Engineer: The target is a bacterial 4-hydroxybenzoyl-CoA thioesterase: MSLVVRKTIDIRFSEVDSMRVVWHGSYVKFLEDGRECFGDKFGLGYLDVAAQGLLIPIVDMKLSYKKSAKYGDKLVVETRFISSLAAKLIFEYTIYRKADMAVLVKAQTTQVFTDKEGQLLLCCPDFYIDWKSSVGILK

The starting antibody Fv, numbered sequentially along each chain, is: VH: QVQLVQSGAEVKKPGASVKVSCKGSGYTLTGNFIHWVRQAPGQRLEWIGEIKLFDGKTKYNQKFKGRVTLTVDISASTAYMELSSLRSEDTAVYYCARALPPYWLYIWGQGTLVTVSS VL: DVVMTQSPLSLPVTPGEPASISCRSSQSLLDSNGRNRLNWYLQKPGQSPQLLIYGASRRLSGVPDRFSGSGSGTDFTLKISRVEAEDVGVYYCMQTLQIPLTFGQGTKVEIK

The predicted pose of the binder on its target:
């Protein structure tokens, strides 16, 4: 079973530059919308992790800009969970223009687990192992 | 903040059915699991069953097999428990709880008193 | 079904003193990964249960460190190092190894 969500985004005026083209930095917020959608659907949201006394900061982010989007376009953010044995959350993203499904952006993020003091967890937390089993990634 | 709000108290006669609702607030009721647990007066907590929200799969305590149905309406952010063929021993407070996988019942609804009497 | 047995069923305590609650299961709660599938809940008067301890010994975020869980296999203990007035209520252990999930009888902690 592939763990994928798709979220439709309506572009706000504040998300475009003076040329009415989506500013490249706005896509970072759209990736967050995708991760929130994923967490809500599969039970791995920020509040679910915070209940464990843990934080999940981003430590790596890569975006490749293929085509522009402009004010008035609708976007689809596809967020895919990438399984790993490491104590990491790895997501791949594809952002499409909804009208023609043209690929606009491809991206990847990596998050780690830390305690509230920022200390890195080197091993997968028990809840993450249990979560992977519950969604069919581990047996 | 995520909260679970349950429907109000109900009084039923033996043989009837009851449907208790459990509405999520703060965020959409999607994600892991909703569990149902009851507590008869002066008795221990008793697990009824679970529903996995992203695929609708259910597991039931066999004690309630054939009498309990768990459902979810994602668009309304609401989970439901229906218990049929009610008996006086079904008088209890019924709780819903959101679980982290698989059985960390960490957010609970306020409870719904169901009274079964003739 | 896994039978969970708590003792004592009633535990009057003086504020500031320790409390200890025992939970015994009819079979081992160790899973295939060596983790103890036991949780502790507190139900304060008039409230829903709240999770305190998971995995026998791990505190949920926000639970004071005066609460500690220990034990393995079939014998488990919840300790409160210094009982406060807000700690009154009924404490339940719950096994999470297999369905149906089952609870102990409860231990009523009250101020004497």
């Amino acid at each position: 079973m592939s763990l994928v969500v798709r979220k439709t985004i309506d572009i706000r005026f504040s998300e475009v530059d003076s040329m009415r083209v989506v500013w490249h930095g706005s896509y970072v917020k759209f990736l967050e919308d995708g991760r929130e959608c994923f967490g809500d659907k599969f039970g791995l949201g920020y509040l679910d992790v915070a209940a464990q006394g843990l934080l999940i900061p981003i430590v790596d982010m890569k975006l490749s800009y293929k085509k522009s989007a402009k004010y008035g376009d609708k976007l689809v953010v596809e967020t895919r969970f990438i399984s790993s044995l490491a104590a990491k959350l790895i997501f791949e993203y594809t952002i499409y223009r909804k009208a023609d499904m043209a690929v606009l952006v491809k991206a990847q993020t990596t998050q780690v687990f830390t305690d509230k003091e920022g200390q890195l967890l080197l091993c997968c937390p028990d809840f993450y192992i249990d979560w992977k089993s519950s969604v069919g990634i581990l047996k | 903040q995520v909260q679970l709000v349950q429907s109000g108290a109900e009084v039923k006669k033996p043989g009837a059915s009851v449907k208790v609702s459990c509405k999520g607030s703060g965020y959409t009721l999607t994600g892991n699991f909703i569990h149902w647990v009851r507590q008869a007066p002066g008795q221990r907590l008793e697990w009824i069953g679970e529903i996995k929200l992203f695929d609708g799969k259910t597991k039931y305590n066999q004690k309630f097999k054939g009498r309990v149905t768990l459902t979810v309406d994602i668009s309304a952010s609401t989970a439901y428990m229906e218990l049929s063929s009610l008996r006086s021993e079904d008088t209890a407070v019924y709780y819903c709880a959101r679980a982290l996988p698989p059985y960390w019942l960490y957010i609970w609804g306020q409870g719904t008193l169901v009274t079964v009497s003739s | 079904d896994v039978v969970m047995t708590q003792s004592p069923l009633s535990l009057p305590v003086t504020p500031g003193e320790p409390a200890s609650i025992s939970c015994r299961s009819s079979q081992s709660l160790l899973d295939s990964n060596g983790r103890n599938r036991l949780n502790w809940y507190l139900q304060k008067p008039g409230q829903s249960p709240q999770l305190l301890i998971y995995g026998a010994s791990r505190r949920l975020s926000g639970v004071p460190d005066r609460f500690s869980g220990s034990g393995s296999g079939t014998d488990f203990t919840l300790k409160i190092s210094r009982v406060e007035a807000e700690d009154v209520g009924v404490y339940y252990c719950m096994q999470t190894l297999q369905i149906p999930l089952t609870f102990g009888q409860g231990t009523k902690v009250e101020i004497k």

Analyst: All structures and binding effects here are computed predictions, not measurements.

Engineer: The first step is heavy Thr28 to Arg, Thr30 to Trp and Pro102 to Phe, with light Leu60 to Tyr. Could it weaken the interaction?

Analyst: The starting design has no reliable pose, so its contacts are unknown. Yes, binding is predicted to weaken. The variant cannot be placed confidently either, which leaves the loss unexplained. The start remains our template.

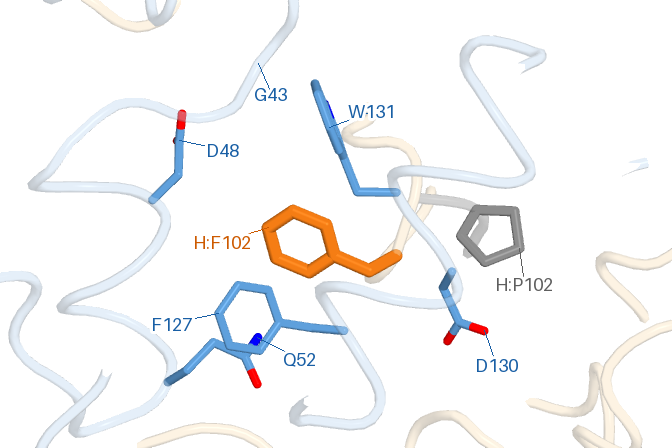
Heavy Pro102 to Phe, old side chain gray and new orange, with target Phe127, Asp130 and Trp131 in blue. These views use one predicted model apiece and draw its polar contacts as dashes; the text goes by what most predictions agree on, which may be fewer bonds.

Engineer: Which way does affinity move with heavy Tyr27 to Leu, Gly31 to Asp and Asn32 to Gly, plus light Tyr54 to Asn?

Analyst: Downward, in the prediction. There is still no dependable pose to suggest why, and the edits are dropped.

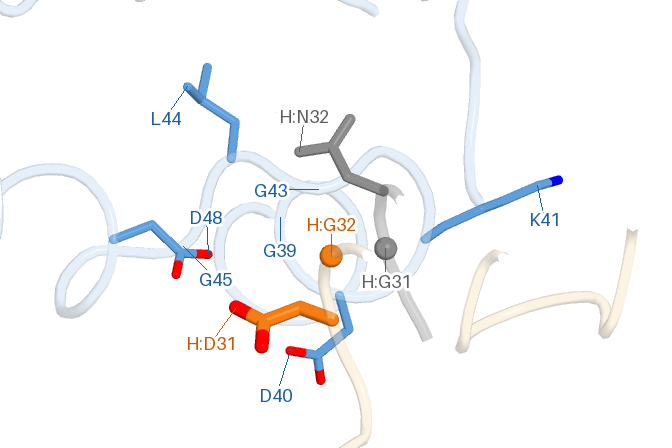
Heavy Gly31 to Asp and Asn32 to Gly, with target Asp40, Gly43 and Asp48.

Engineer: Do heavy Asn32 to Tyr and Tyr106 to Arg, with light Leu60 to Trp and Ser61 to Asn, sacrifice binding strength?

Analyst: Yes, predicted strength falls. The contacts remain too uncertain to interpret, and the template stays.

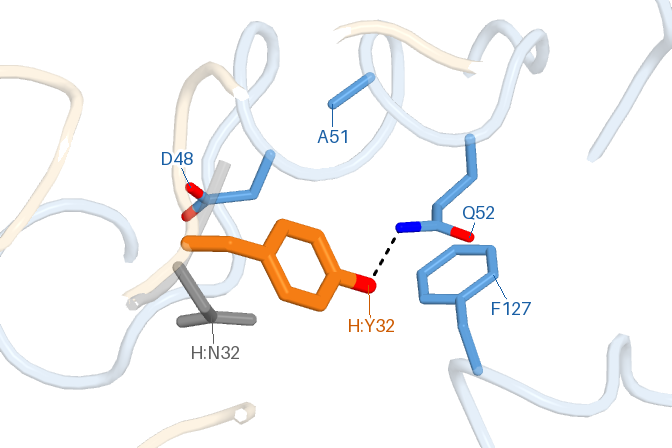
Heavy Asn32 to Tyr, the old binder overlaid on the new pose, with target Asp48, Gln52 and Phe127.

Engineer: Will the target be bound less tightly after heavy Asn32 to Pro and light Asn33 to Tyr?

Analyst: No, it is predicted to be bound far more tightly. A credible pose appears, with heavy Pro32 against target Phe42 and Gly43, and light Tyr33 against target Ile129. Replacing polar amides with rings plausibly suits these nonpolar patches, though neither edit can be credited alone. This becomes the template.

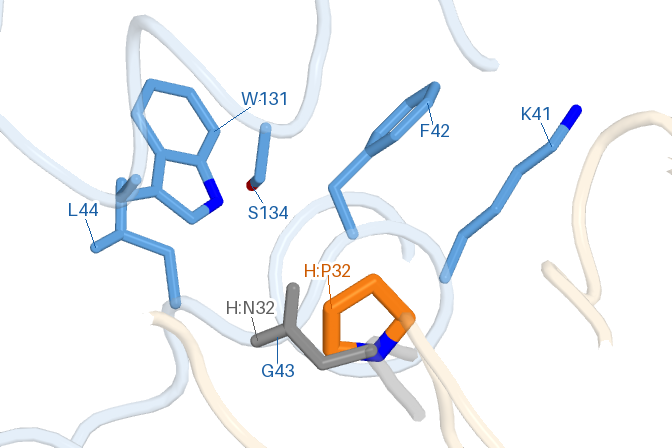
Heavy Asn32 to Pro, with target Phe42, Gly43 and Trp131.

Engineer: Could heavy Thr28 to Ala, Lys52 to Arg and Pro102 to Gly, with light Leu60 to Phe, weaken the interaction?

Analyst: Heavy Thr28 has no lasting contact, Lys52 grazes target Ser134, and Pro102 rests on target Asp130. Light Leu60 meets target Ala51. Weakening is unlikely; predicted binding strengthens, and all four edits join the template.

Heavy Arg52, in CDR-H2, hydrogen-bonds to the target Ser134 backbone. Heavy Gly102 only brushes Asp130, heavy Pro101 gains target Phe127, and light Phe60 keeps Ala51. Light Asp31 also no longer sits near the like charge of target Asp130. Together these changes may outweigh two losses: heavy Pro32 against target Phe42, and a backbone hydrogen bond between light Ser61 and target Ala51.

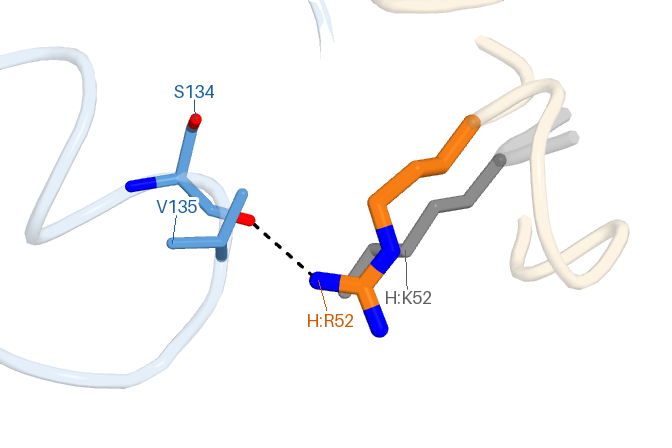
Heavy Lys52 to Arg, with target Ser134 and Val135.

Engineer: Where does affinity go with heavy Pro32 to Leu and Phe54 to Tyr, plus light Tyr54 to Phe and Arg58 to Leu?

Analyst: Heavy Pro32 touches target Gly43, and heavy Phe54 covers target Met1, Lys41, Phe42 and Val135. Light Tyr54, in the framework, and light Arg58 skim target Gln52 and Asp126, respectively. Predicted affinity stays about level, so the template is unchanged.

Heavy Leu32 adds target Phe42 and Val135, but heavy Tyr54 gives up Met1 and Val135, and both light positions disengage. Gains and losses may cancel.

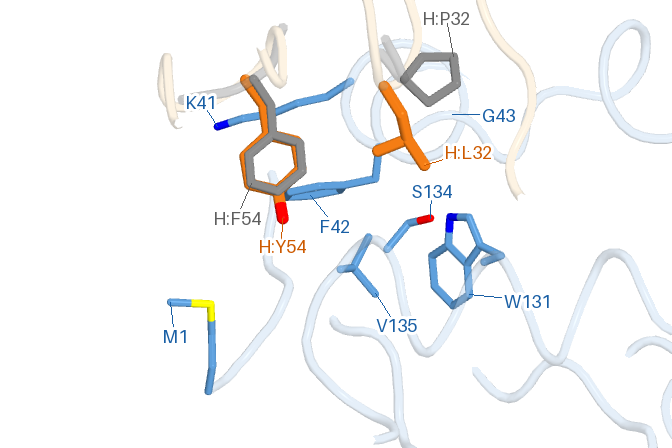
Heavy Phe54 to Tyr and Pro32 to Leu, with target Lys41, Phe42, Gly43 and Val135.

Engineer: Do heavy Phe54 to Asp and light Tyr33 to Ile cost binding strength?

Analyst: Heavy Phe54 covers that same patch, and light Tyr33 lies on target Ile129. Yes, the predicted cost is large. Light Ile33 still reaches Ile129, but heavy Asp54 hardly meets target Lys41 and Phe42. Heavy Phe33 and Arg52 lose target Ser134, and heavy Pro101 loses Phe127, although heavy Trp104 picks up target Asp126 and Phe127. A small carboxylate probably cannot replace a ring on this mostly nonpolar surface.

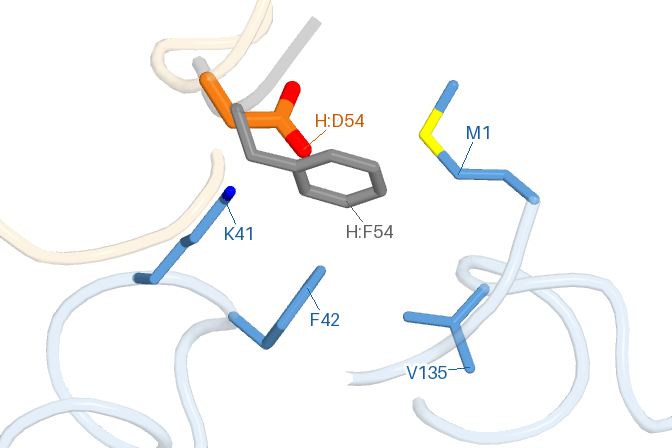
Heavy Phe54 to Asp, with target Met1, Lys41, Phe42 and Val135.

Engineer: Will the target be held less tightly after light Tyr33 to Phe and Arg35 to Tyr?

Analyst: Both sit in CDR-L1. Tyr33 contacts target Ile129, while Arg35 forms salt bridges with target Asp126 and Asp130 and hydrogen-bonds to the Asp126 backbone. Yes, far less tightly, by prediction. No trustworthy pose remains. Removing a positive charge from that acidic pair is a likely cause, though the edits are not separated.

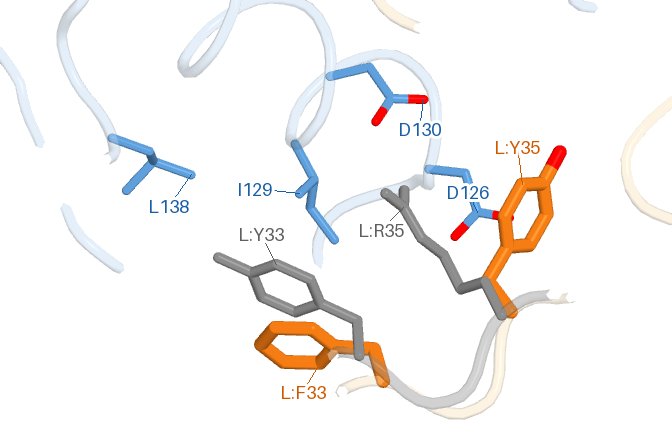
Light Arg35 to Tyr and Tyr33 to Phe, overlaid on the template's pose, with target Asp126, Ile129 and Asp130.

Engineer: Could heavy Gly102 to Asp and Tyr106 to Phe, both in CDR-H3, weaken the interaction?

Analyst: Gly102 brushes target Asp130, and Tyr106 hydrogen-bonds to target Asp48. Yes, it is expected to weaken greatly. Heavy Asp102 presses against the like charge of Asp130, while Phe106, lacking the hydroxyl, loses the bond and merely grazes target Ala51. Heavy Pro32 and Pro101 also lose target Gly43 and Phe127, respectively. Repulsion and the missing bond could both contribute.

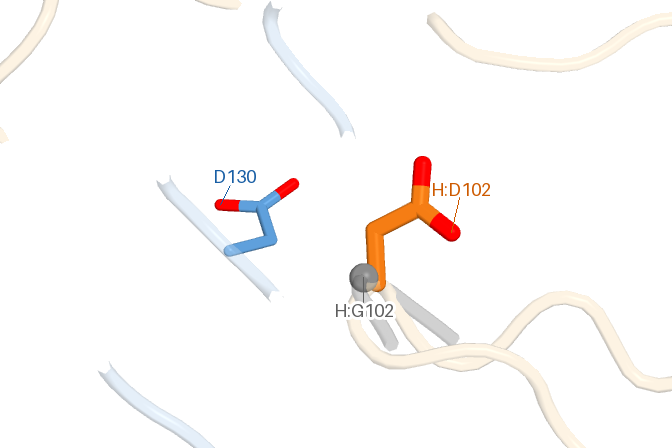
Heavy Gly102 to Asp, with target Asp130.

Engineer: Which direction does affinity take with heavy Tyr27 to Ile, Gly31 to Asn, Pro32 to Gln and Leu100 to Asp?

Analyst: Tyr27, Pro32 and Leu100 lie against target Leu47, Gly43 and Asp48, in that order, and Gly31 shares a backbone hydrogen bond with target Asp40. Computed affinity moves sharply downward. The pose becomes uncertain, so repulsion between heavy Asp100 and target Asp48 is only a guess.

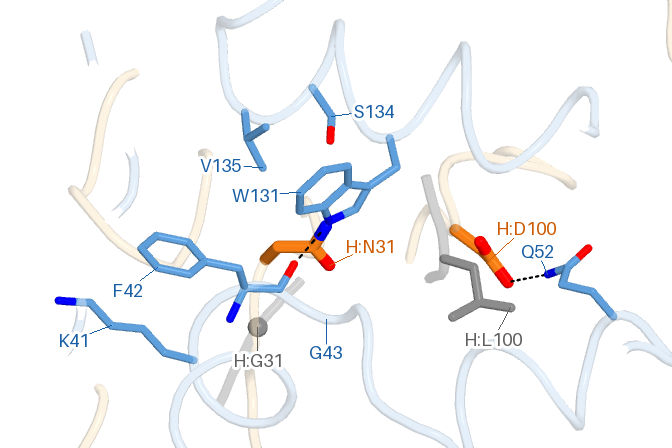
Heavy Gly31 to Asn and Leu100 to Asp, with target Phe42, Gly43 and Trp131.

Engineer: Is strength sacrificed by heavy Tyr27 to His, Arg98 to Tyr and Pro101 to Lys, with light Tyr33 to Asn?

Analyst: Heavy Arg98 forms a salt bridge with target Asp48, and Pro101 nestles among target Phe127, Asp130, Trp131 and Ser134. The heavy and light tyrosines touch target Leu47 and Ile129. Yes, much predicted strength is lost. The new contacts cannot be read, but giving up a salt bridge and putting lysine into a partly aromatic site may both hurt.

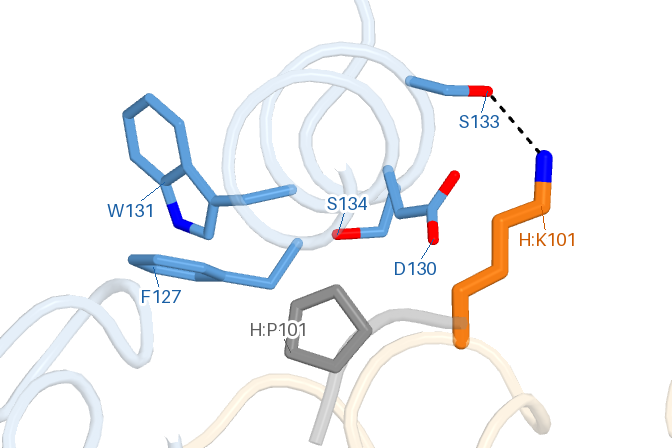
Heavy Pro101 to Lys, with target Phe127, Asp130, Trp131 and Ser134.

Engineer: Will binding be looser after heavy Tyr27 to Asn, Gly31 to Arg, Pro32 to His and Arg52 to Thr?

Analyst: Their target partners are Leu47, the Asp40 backbone, Gly43 and the Ser134 backbone, respectively. Yes, modelled binding is far looser. Heavy Arg31 gains salt bridges to target Asp40 and Asp48, and His32 hydrogen-bonds to the Gly43 backbone. However, heavy Asn27 and Thr52 make no stable contact, and heavy Arg98 and Leu100 both lose Asp48. The new arginine may displace that aspartate's existing partners.

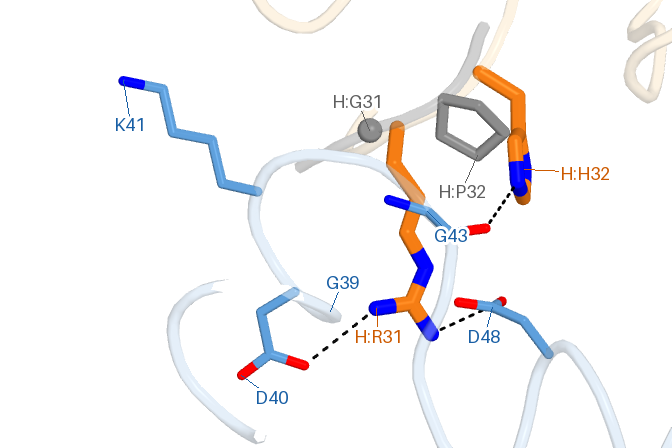
Heavy Gly31 to Arg and Pro32 to His, with target Asp40, Gly43 and Asp48.

Engineer: Could heavy Pro32 to Ile, Phe33 to Thr and Trp104 to Leu, with light Tyr33 to Arg, weaken the interaction?

Analyst: In the template, still that of step five, they touch target Gly43, Ser134, Gln52 and Ile129, respectively. Weakening is unlikely; binding is predicted to strengthen, and this becomes the template.

Heavy Ile32 reaches target Phe42, Gly43, Trp131 and Ser134, and light Arg33 keeps Ile129. Heavy Thr33 loses contact, and Leu104 only skims Gln52. The branched isoleucine may fill its nonpolar site well enough to compensate, though its effect is not isolated.

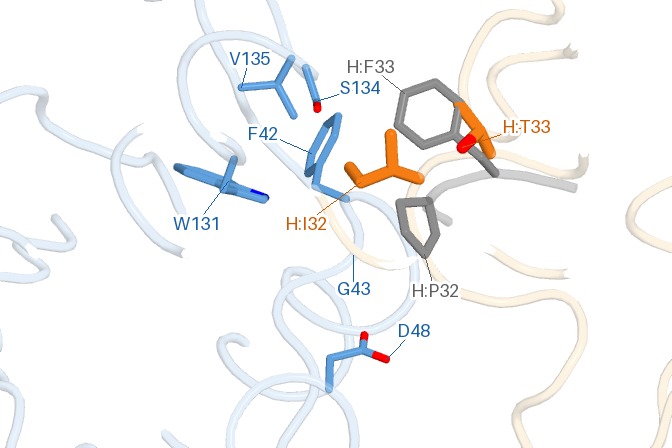
Heavy Pro32 to Ile and Phe33 to Thr, with target Phe42, Gly43, Trp131 and Ser134.

Engineer: How does affinity move with heavy Ile32 to Thr, Phe54 to Ser and Pro101 to Tyr, plus light Arg37 to Ile?

Analyst: Heavy Ile32 and Phe54 cover the patch around target Phe42, and Pro101 meets target Phe127, Asp130 and Trp131. Light Arg37 forms a salt bridge with Asp130. Predicted affinity drops steeply, and no reliable pose survives. Lost nonpolar packing and charge pairing are plausible causes.

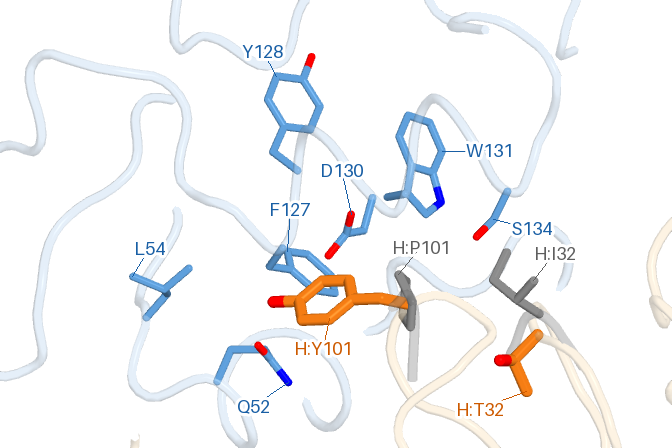
Heavy Pro101 to Tyr and Ile32 to Thr, overlaid on the template's pose, with target Phe127, Asp130 and Trp131.

Engineer: Do heavy Gly102 to Ala and light Arg35 to Thr sacrifice strength?

Analyst: Heavy Gly102 grazes target Asp130, and light Arg35 pairs with target Asp126 and Asp130. Yes, predicted strength declines. Heavy Ala102 now rests on Asp130 and light Arg33 gains a salt bridge to it, but light Thr35 scarcely reaches Asp126. The new pairing probably replaces only part of what Arg35 supplies.

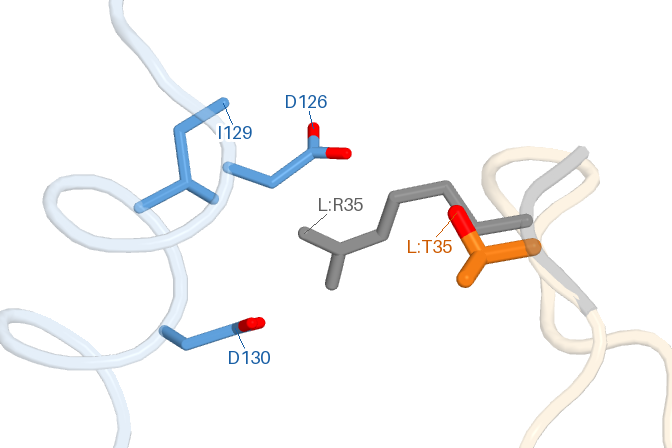
Light Arg35 to Thr, with target Asp126, Ile129 and Asp130.

Engineer: Which design comes out best?

Analyst: The template carrying steps four, five and thirteen. It is predicted to bind far better than the start, with moderate confidence in its interface. Its sequence is: VH: QVQLVQSGAEVKKPGASVKVSCKGSGYALTGITIHWVRQAPGQRLEWIGEIRLFDGKTKYNQKFKGRVTLTVDISASTAYMELSSLRSEDTAVYYCARALPGYLLYIWGQGTLVTVSS VL: DVVMTQSPLSLPVTPGEPASISCRSSQSLLDSRGRNRLNWYLQKPGQSPQLLIYGASRRFSGVPDRFSGSGSGTDFTLKISRVEAEDVGVYYCMQTLQIPLTFGQGTKVEIK

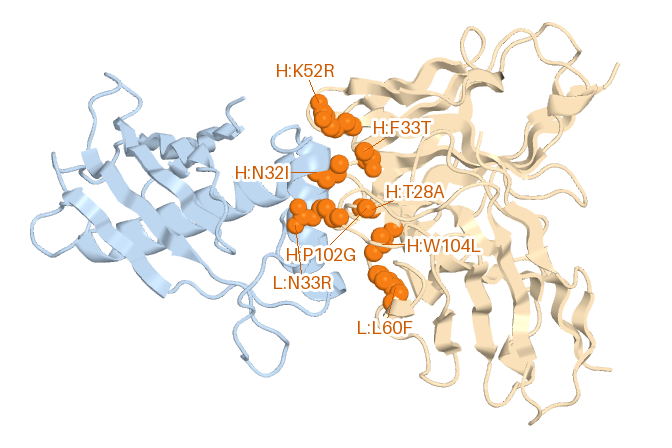
The final complex, target pale blue and binder pale orange, with side chains that differ from the start as orange spheres.

Engineer: What does this target want from a binder?

Analyst: The edits come in groups, so single-position preferences are inferences. The predictions favor nonpolar side chains at heavy 32 and 54, here Ile and Phe, over target Phe42 and its neighbors. They also favor compact heavy Pro101 against target Phe127 and Trp131, heavy Tyr27 on target Leu47, and heavy Arg52 reaching the target Ser134 backbone. Light 33 can cover target Ile129 with Tyr or Arg.

At the acidic sites, they favor arginines: heavy Arg98, alongside Leu100, at target Asp48, and light Arg35, Arg37 and Arg58 around target Asp126 and Asp130. They disfavor removing these salt bridges, placing acids at heavy 100 or 102, putting small polar residues at heavy 54, and adding new contacts at the expense of established ones.